User: What does the starting design look like, and how does it sit on its target, a thioesterase domain-containing protein from Helcococcus kunzii?

Target sequence: MENKNLKLLTVFDNYEIIKLEKDTAIVKTIVEKSNLNLYENAHGGYLFALCDSVSGYVFIGNGTDVVTLSSSINYIKGAKLGDELTITAKILHNGRNTKVVDTQITNQDDRLIVKSTFTMYPIKK

Starting nanobody: QVQLVESGGGLVQAEGSLRLSCLVSGDIGRDYVLGWYRQAPGKQREFVARIFSYGWTEYADSVRGRFTISKDNSKKTLYLQMGSLQPEDTAVYYCRLAGVDEYWGQGTQVTVSS

Predicted complex (target, then binder):
Amino acid sequence: MENKNLKLLTVFDNYEIIKLEKDTAIVKTIVEKSNLNLYENAHGGYLFALCDSVSGYVFIGNGTDVVTLSSSINYIKGAKLGDELTITAKILHNGRNTKVVDTQITNQDDRLIVKSTFTMYPIKK
Amino acid sequence: QVQLVESGGGLVQAEGSLRLSCLVSGDIGRDYVLGWYRQAPGKQREFVARIFSYGWTEYADSVRGRFTISKDNSKKTLYLQMGSLQPEDTAVYYCRLAGVDEYWGQGTQVTVSS
């Protein structure tokens, strides 16, 4: 059975990697119409996918493959069409088996959109 | 109640330096962004620099390499070190606390003479 919704698993394709350091990743993107919910705010799932992707990237970009084990996310403020979002992942704990990342989203006015924590688990390549 | 009080403005000759300070009072939490903005006469307020609570900094292109934003958490003070000042840097400089909530200081005047 073919998965005809593979394109829907790609939550953003208009991003710019701003910084990748040993313990920090910073990515920017712009909210597009396809990212909106019924109320014309950025969909909660889209914002989650941004956080999840950058939380993984801060490890993968530094040579460690990971998957998400668990997360906590708080939606503080809505984002609108055309908003420039800054997604910042900061490693809080880089243990052998358990890795914890604090990931936030701010808009172009430095307002907090999302605050999240991700627990990542390393996988073998 | 959060309050922001700027100081350190004044008159300085071109190519000179100034350091602005912003004393932050009140409980600002951990999820904040501190920044400096400026407004020249007849112009809209514009971004100058920001510092995130975890230490990352960003600058407007017009000041990159000349200005340095920093903070001292023990003194609850935000700084802007301004070097190589030019007449175009003349403005009222405002301290801003953002993130969850937004607060502004009342501003401090910087005047750069040729």

Expert: All structures and binding changes here come from computer prediction, not laboratory measurement. Residues are numbered sequentially along each chain, without an antibody numbering scheme.

The nanobody covers several strands and an adjoining loop. Its Arg50 and Arg96 form salt bridges with target Asp110 in that loop, while its Val33 and Ala98 rest against the same residue. The backbone of binder Gly99 and Val100 hydrogen-bonds to the loop too.

On the strands, binder Asp31 pairs with target Lys115, and binder Glu58 with target Lys28. Binder Tyr54 meets target Thr88, and binder Trp56 lies against target Lys19 and Ile26.

User: In the first trial, does mutating the binder's aspartate 31 to asparagine and tyrosine 54 to lysine weaken binding?

Expert: Yes, predicted binding falls sharply, and no reliable pose emerges. Asparagine lacks the charge that pairs with target Lys115, and lysine replaces the ring that hydrogen-bonds to target Thr88. Either could be responsible.

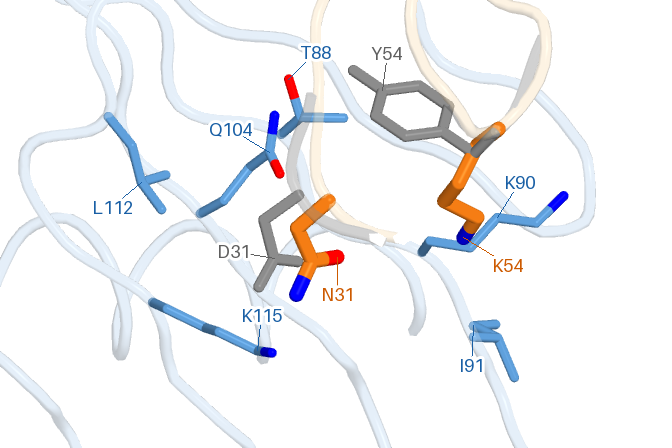
Aspartate 31 to asparagine and tyrosine 54 to lysine, overlaid on the earlier pose near target Lys115 and Thr88, with old side chains gray, new ones orange and target residues blue. Throughout, dashed lines are the polar contacts of just the one model drawn; the discussion ignores those that don't recur across predictions.

User: Rate glutamate 58 to proline: helps, hurts, or neutral?

Expert: It hurts predicted binding badly, leaving the pose uncertain. Proline cannot keep the salt bridge to target Lys28, and its rigid ring may also distort this end of CDR2.

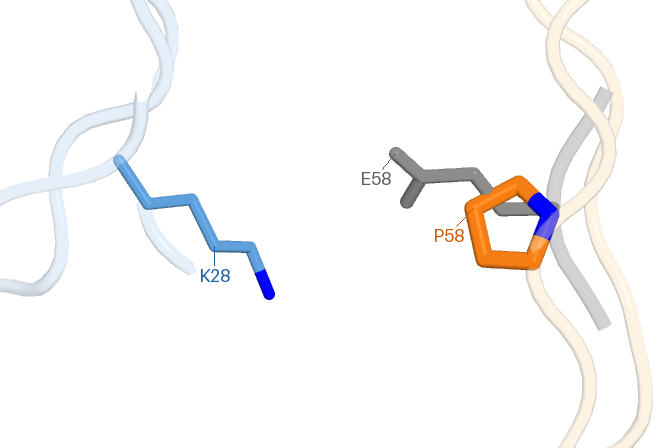
Glutamate 58 to proline, with target Lys28.

User: Would valine 33 to isoleucine tighten or loosen the grip?

Expert: Neither, the prediction suggests. This CDR1 residue still rests on target Asp110 and now reaches target Thr106. The extra carbon seems to fit without adding much, so valine stays.

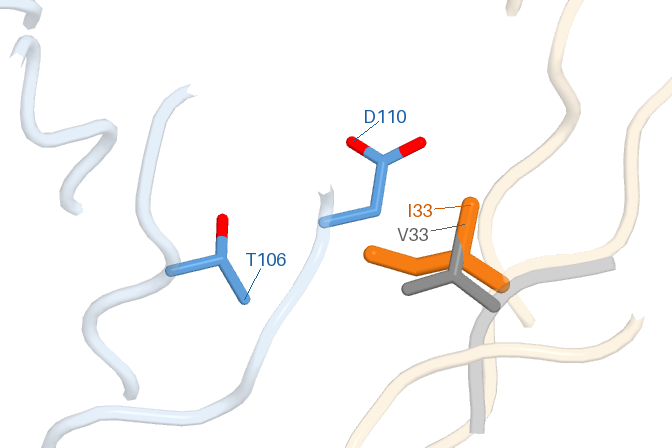
Valine 33 to isoleucine, with target Thr106 and Asp110.

User: Does tyrosine 54 to glutamate weaken binding?

Expert: Yes, greatly, in the prediction, and no dependable pose remains. Tyrosine both lies against target Thr88 and hydrogen-bonds to it. A charged group may be costly to bury there, even with target Lys90 nearby.

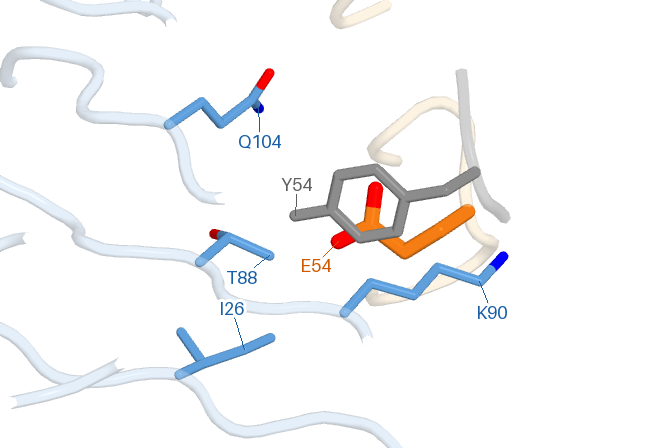
Tyrosine 54 to glutamate, with target Thr88 and Lys90.

User: How do you rate valine 33 to leucine with glycine 99 to arginine?

Expert: The pair hurts predicted binding severely, with no clear pose. Gly99 in CDR3 hydrogen-bonds through its backbone to target Asp110, Arg111 and Leu112, an approach that arginine could obstruct. Leucine also changes the shape facing target Asp110, so the blame is unresolved.

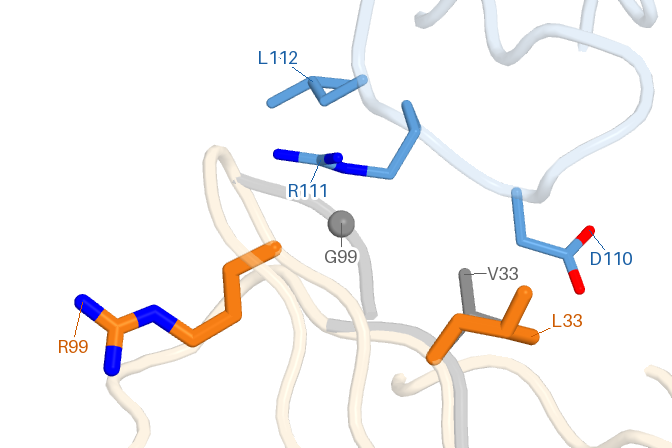
Valine 33 to leucine and glycine 99 to arginine, overlaid on the earlier pose by target Asp110, Arg111 and Leu112.

User: Would arginine 96 to isoleucine plus alanine 98 to aspartate tighten or loosen the grip?

Expert: Loosen it greatly, as modelled, with no settled pose. Isoleucine gives up both the salt bridge to target Asp110 and a hydrogen bond to the backbone of target Asp109. Aspartate brings negative charge to this already acidic spot. Both could contribute.

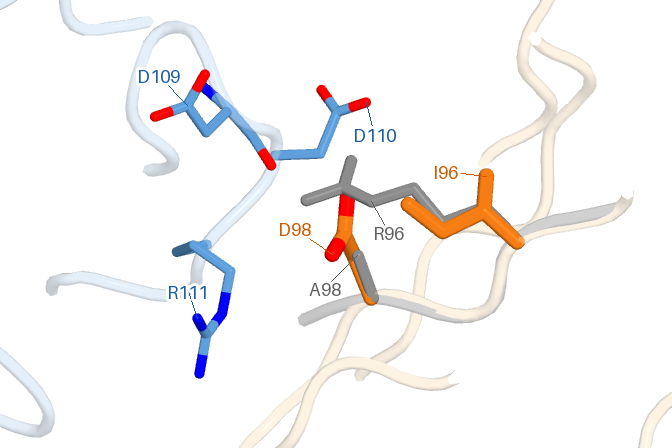
Arginine 96 to isoleucine and alanine 98 to aspartate, overlaid on the earlier pose by target Asp109 and Asp110.

User: Does aspartate 101 to tyrosine weaken binding?

Expert: Yes, the predicted loss is large and the pose becomes unreliable. Binder Asp101 only grazes target Arg111, so contacts explain little. Its charge may attract that arginine or help shape CDR3.

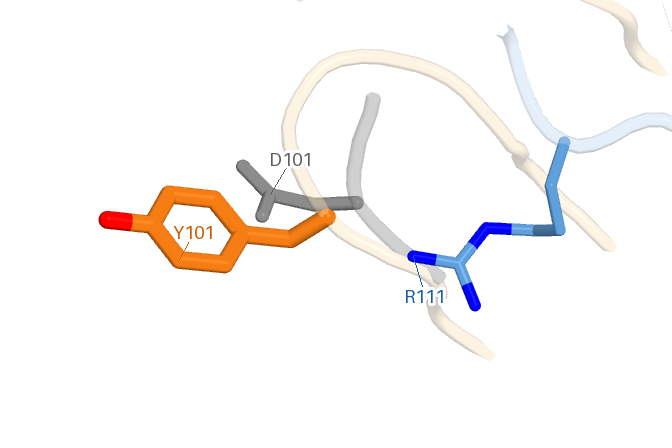
Aspartate 101 to tyrosine, overlaid on the earlier pose by target Arg111.

User: Rate valine 100 to alanine together with aspartate 101 to glycine.

Expert: It hurts predicted binding, plainly though less severely than the earlier losses, and the pose is uncertain. Binder Val100 has a backbone hydrogen bond to target Arg111. Trimming two adjacent side chains might leave that backbone too mobile.

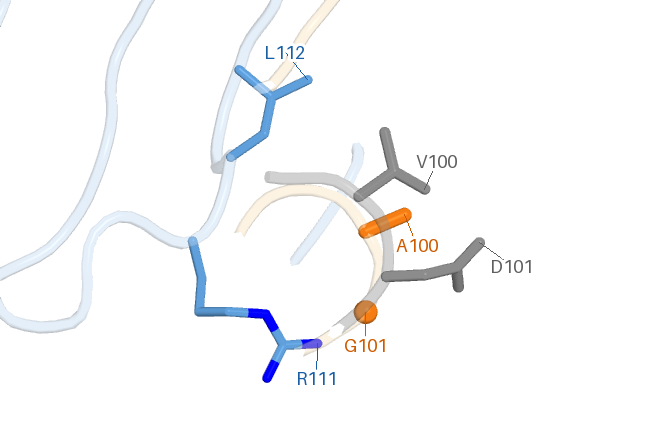
Valine 100 to alanine and aspartate 101 to glycine, with target Arg111 and Leu112.

User: Would valine 33 to arginine and tryptophan 56 to alanine tighten or loosen the grip?

Expert: Loosen it considerably, by prediction, without a trustworthy pose. Alanine removes the broad ring covering target Lys19 and Ile26. Arginine could attract target Asp110 but may not fit in valine's space. The trial cannot separate these effects.

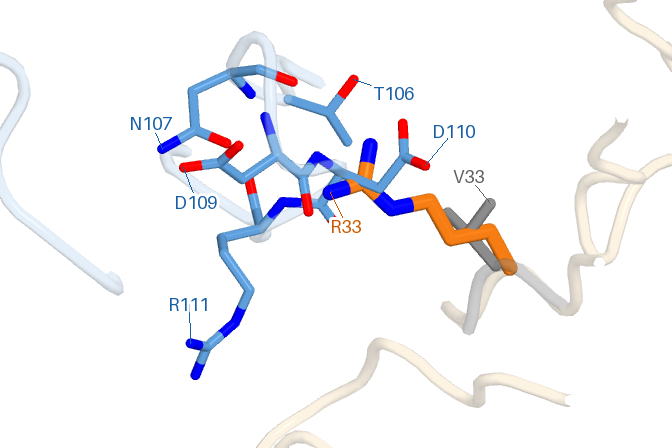
Valine 33 to arginine, overlaid on the earlier pose by target Thr106 and Asp110.

User: Does arginine 50 to asparagine weaken binding?

Expert: Yes, heavily in the model, which finds no convincing pose. Asparagine is short and neutral, so the lost salt bridge from CDR2 to target Asp110 is a likely cause.

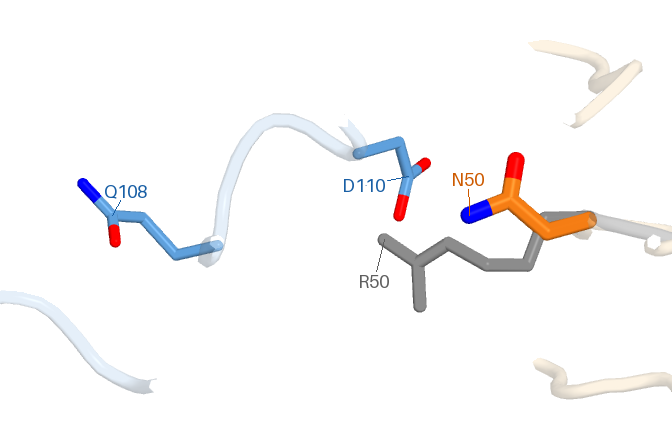
Arginine 50 to asparagine, overlaid on the earlier pose by target Gln108 and Asp110.

User: Alanine 98 to arginine with aspartate 101 to histidine: helps, hurts, or neutral?

Expert: It hurts predicted binding a great deal, and the pose is unresolved. Arginine may crowd the place where alanine meets target Asp110, while histidine removes a negative charge near target Arg111. Neither is tested alone.

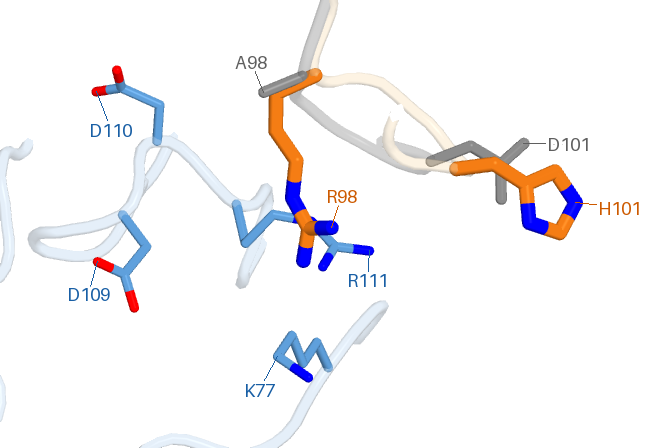
Alanine 98 to arginine and aspartate 101 to histidine, overlaid on the earlier pose by target Asp110 and Arg111.

User: Would valine 100 to alanine by itself tighten or loosen the grip?

Expert: Loosen it sharply, the model says, with no firm pose. Alanine can still make the backbone hydrogen bond to target Arg111, so valine's branched side chain presumably adds support or packing. The contacts don't explain why the loss is milder alongside Gly101.

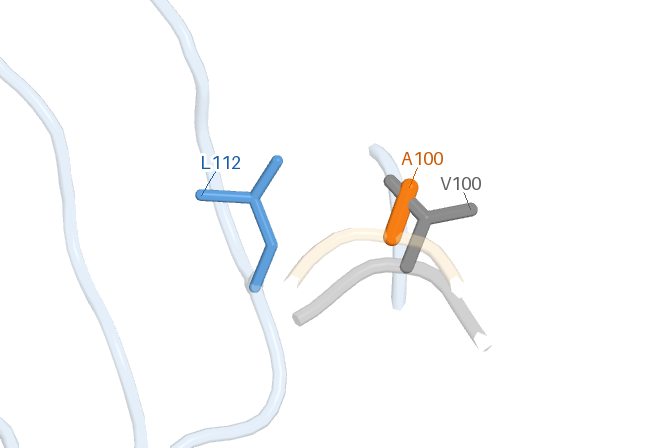
Valine 100 to alanine, with target Leu112.

User: Does aspartate 31 to glutamine weaken binding?

Expert: Yes, predicted binding drops steeply and the pose is doubtful. Binder Asp31 touches target Leu112 and forms a salt bridge with target Lys115. Glutamine is polar but neutral and longer, suggesting that charge or compact size matters here.

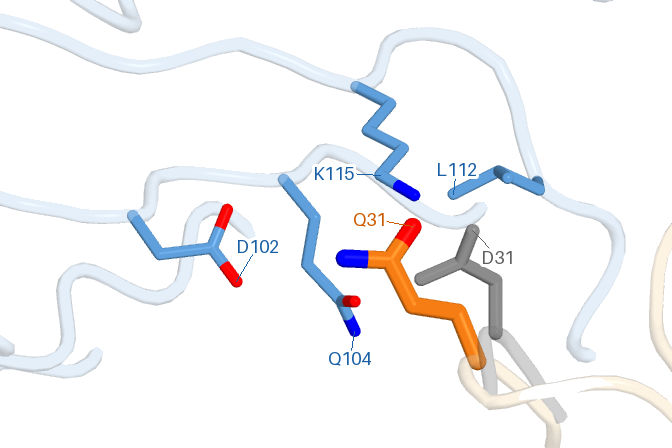
Aspartate 31 to glutamine, overlaid on the earlier pose by target Leu112 and Lys115.

User: Rate aspartate 31 to valine with glycine 99 to histidine.

Expert: It hurts greatly in the prediction, giving no dependable pose. Valine cannot pair with target Lys115, and histidine puts a ring where the binder's backbone meets the target loop. Either might suffice.

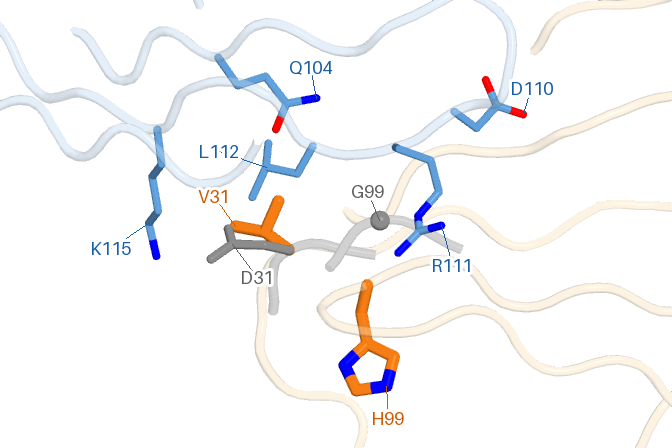
Aspartate 31 to valine and glycine 99 to histidine, overlaid on the earlier pose by target Arg111, Leu112 and Lys115.

User: Would aspartate 101 to glutamine tighten or loosen the grip?

Expert: Loosen it greatly, as computed, leaving no clear pose. Like tyrosine, glutamine removes the negative charge near target Arg111. That hints at an electrostatic role, although the faint original contact cannot establish one.

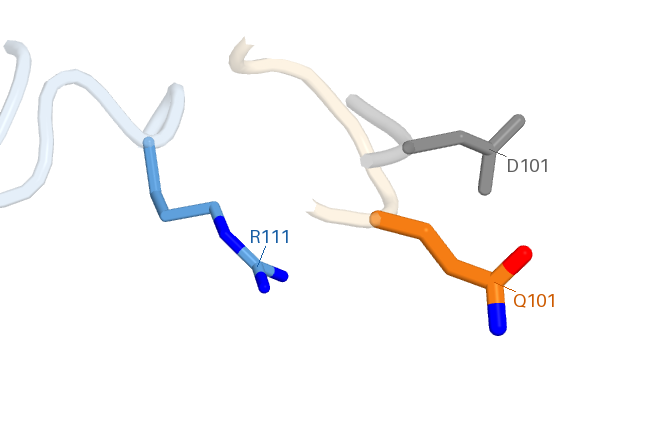
Aspartate 101 to glutamine, with target Arg111.

User: Does phenylalanine 52 to tyrosine with tyrosine 54 to phenylalanine weaken binding?

Expert: Yes, the predicted decline is large, with an uncertain pose. Position 54 loses the hydroxyl that bonds to target Thr88. Position 52, which only brushes target Gln104 and Thr106, gains one that may fit poorly. Their effects remain entangled.

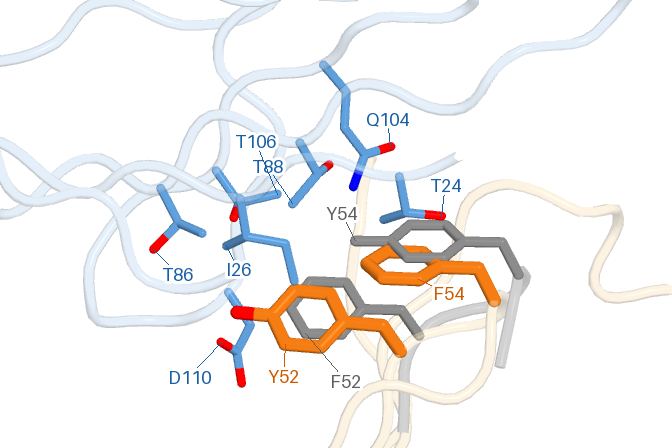
Phenylalanine 52 to tyrosine and tyrosine 54 to phenylalanine, with target Thr88, Gln104 and Thr106.

User: How do you rate aspartate 31 to proline with glycine 99 to lysine?

Expert: It hurts predicted binding badly, and no pose is credible. Proline abandons the salt bridge to target Lys115, while lysine adds bulk and positive charge near target Arg111. Gly99 changes only alongside other mutations, so its own importance is inferred.

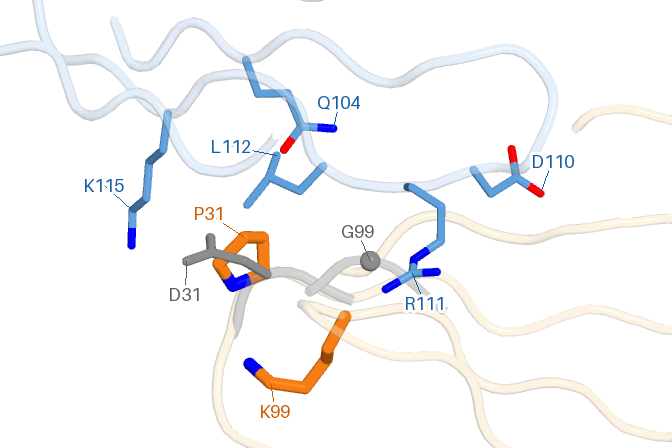
Aspartate 31 to proline and glycine 99 to lysine, overlaid on the earlier pose by target Arg111 and Lys115.

User: Would arginine 50 to lysine and tyrosine 54 to valine tighten or loosen the grip?

Expert: Tighten it greatly, according to the prediction. This replaces the starting nanobody as the best design so far, and both mutations carry forward.

Lysine keeps the packing and salt bridge with target Asp110, a charge pairing that asparagine cannot offer. Valine loses the hydrogen bond to target Thr88 but still lies against it and now touches target Lys90, so that bond appears dispensable here. Binder Phe52 also gains contact with target Thr86. A compact nonpolar residue may let CDR2 settle more closely, but neither mutation can take sole credit.

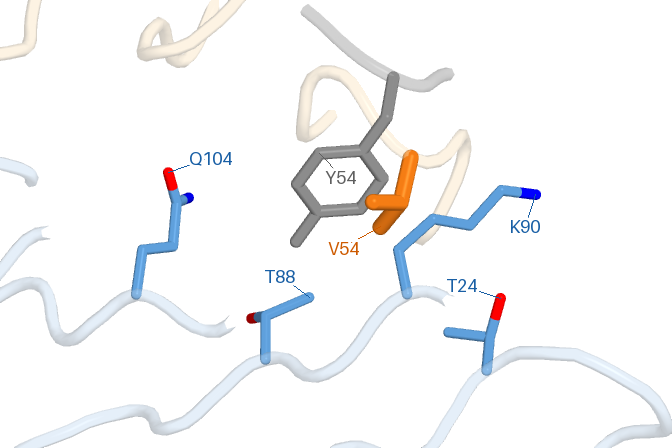
Tyrosine 54 to valine, with target Thr24, Thr88 and Lys90.

User: On that design, does tryptophan 56 to tyrosine weaken binding?

Expert: No, it plainly strengthens predicted binding, and the mutation is kept. In this design both rings lie against target Ile18, Lys19 and Ile26, so the contacts don't explain the gain. The smaller ring may fit those carbon-rich side chains more comfortably.

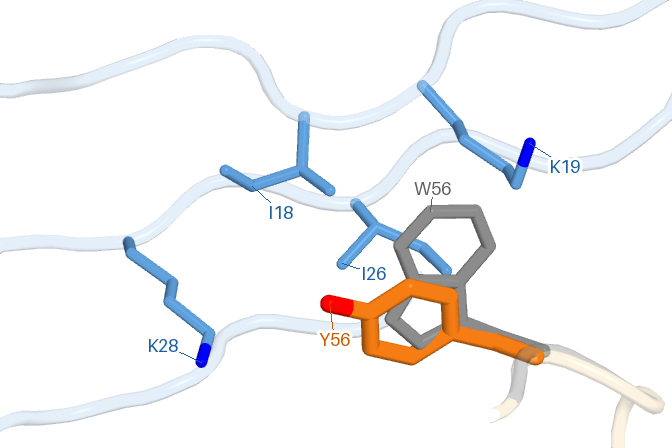
Tryptophan 56 to tyrosine, with target Ile18, Lys19 and Ile26.

User: Which design comes out best overall?

Expert: The one carrying Lys50, Val54 and Tyr56, all in CDR2. Its predicted binding is far better than the starting nanobody's, although the modelled interface is only moderately certain.

Final sequence: QVQLVESGGGLVQAEGSLRLSCLVSGDIGRDYVLGWYRQAPGKQREFVAKIFSVGYTEYADSVRGRFTISKDNSKKTLYLQMGSLQPEDTAVYYCRLAGVDEYWGQGTQVTVSS

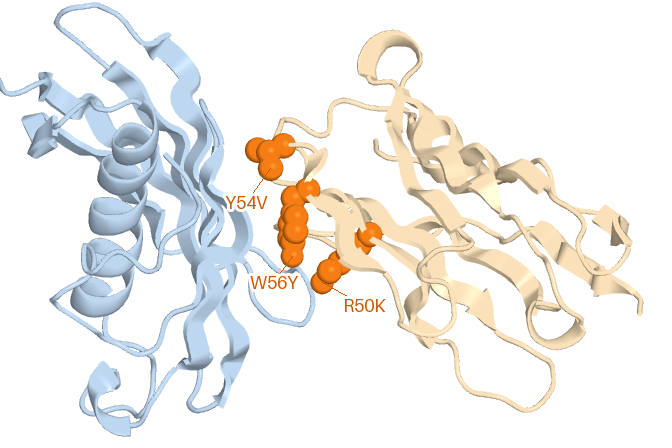
The final complex, with the target pale blue, the binder pale orange and the side chains that differ from the start as orange spheres.

User: What does this target want from a binder?

Expert: At its loop, the predictions favor positive charges at binder positions 50 and 96 around target Asp110, with compact nonpolar residues at 33 and 98. They favor keeping binder Gly99 and Val100, whose backbone bonds to the loop, and Asp101 beside them. In the final model, binder Val100 also rests on target Leu112.

On the strands, they favor acids at binder positions 31 and 58, facing target Lys115 and Lys28. Binder Arg30 also pairs with target Asp102, though it lies near like-charged target Lys115, as binder Asp31 does near target Asp102. The favored packing comes from binder Phe52 on target Thr86, Val54 (tested only with Lys50) on target Thr24, Thr88 and Lys90, and Tyr56 over target Ile18, Lys19 and Ile26.

The predictions argue against removing the charges at binder positions 31, 50, 58 and 101, shrinking Val100, or placing a charge at 54. From paired mutations only, they also caution against replacing Arg96, adding bulk at 98 or 99, and stripping the ring from 56.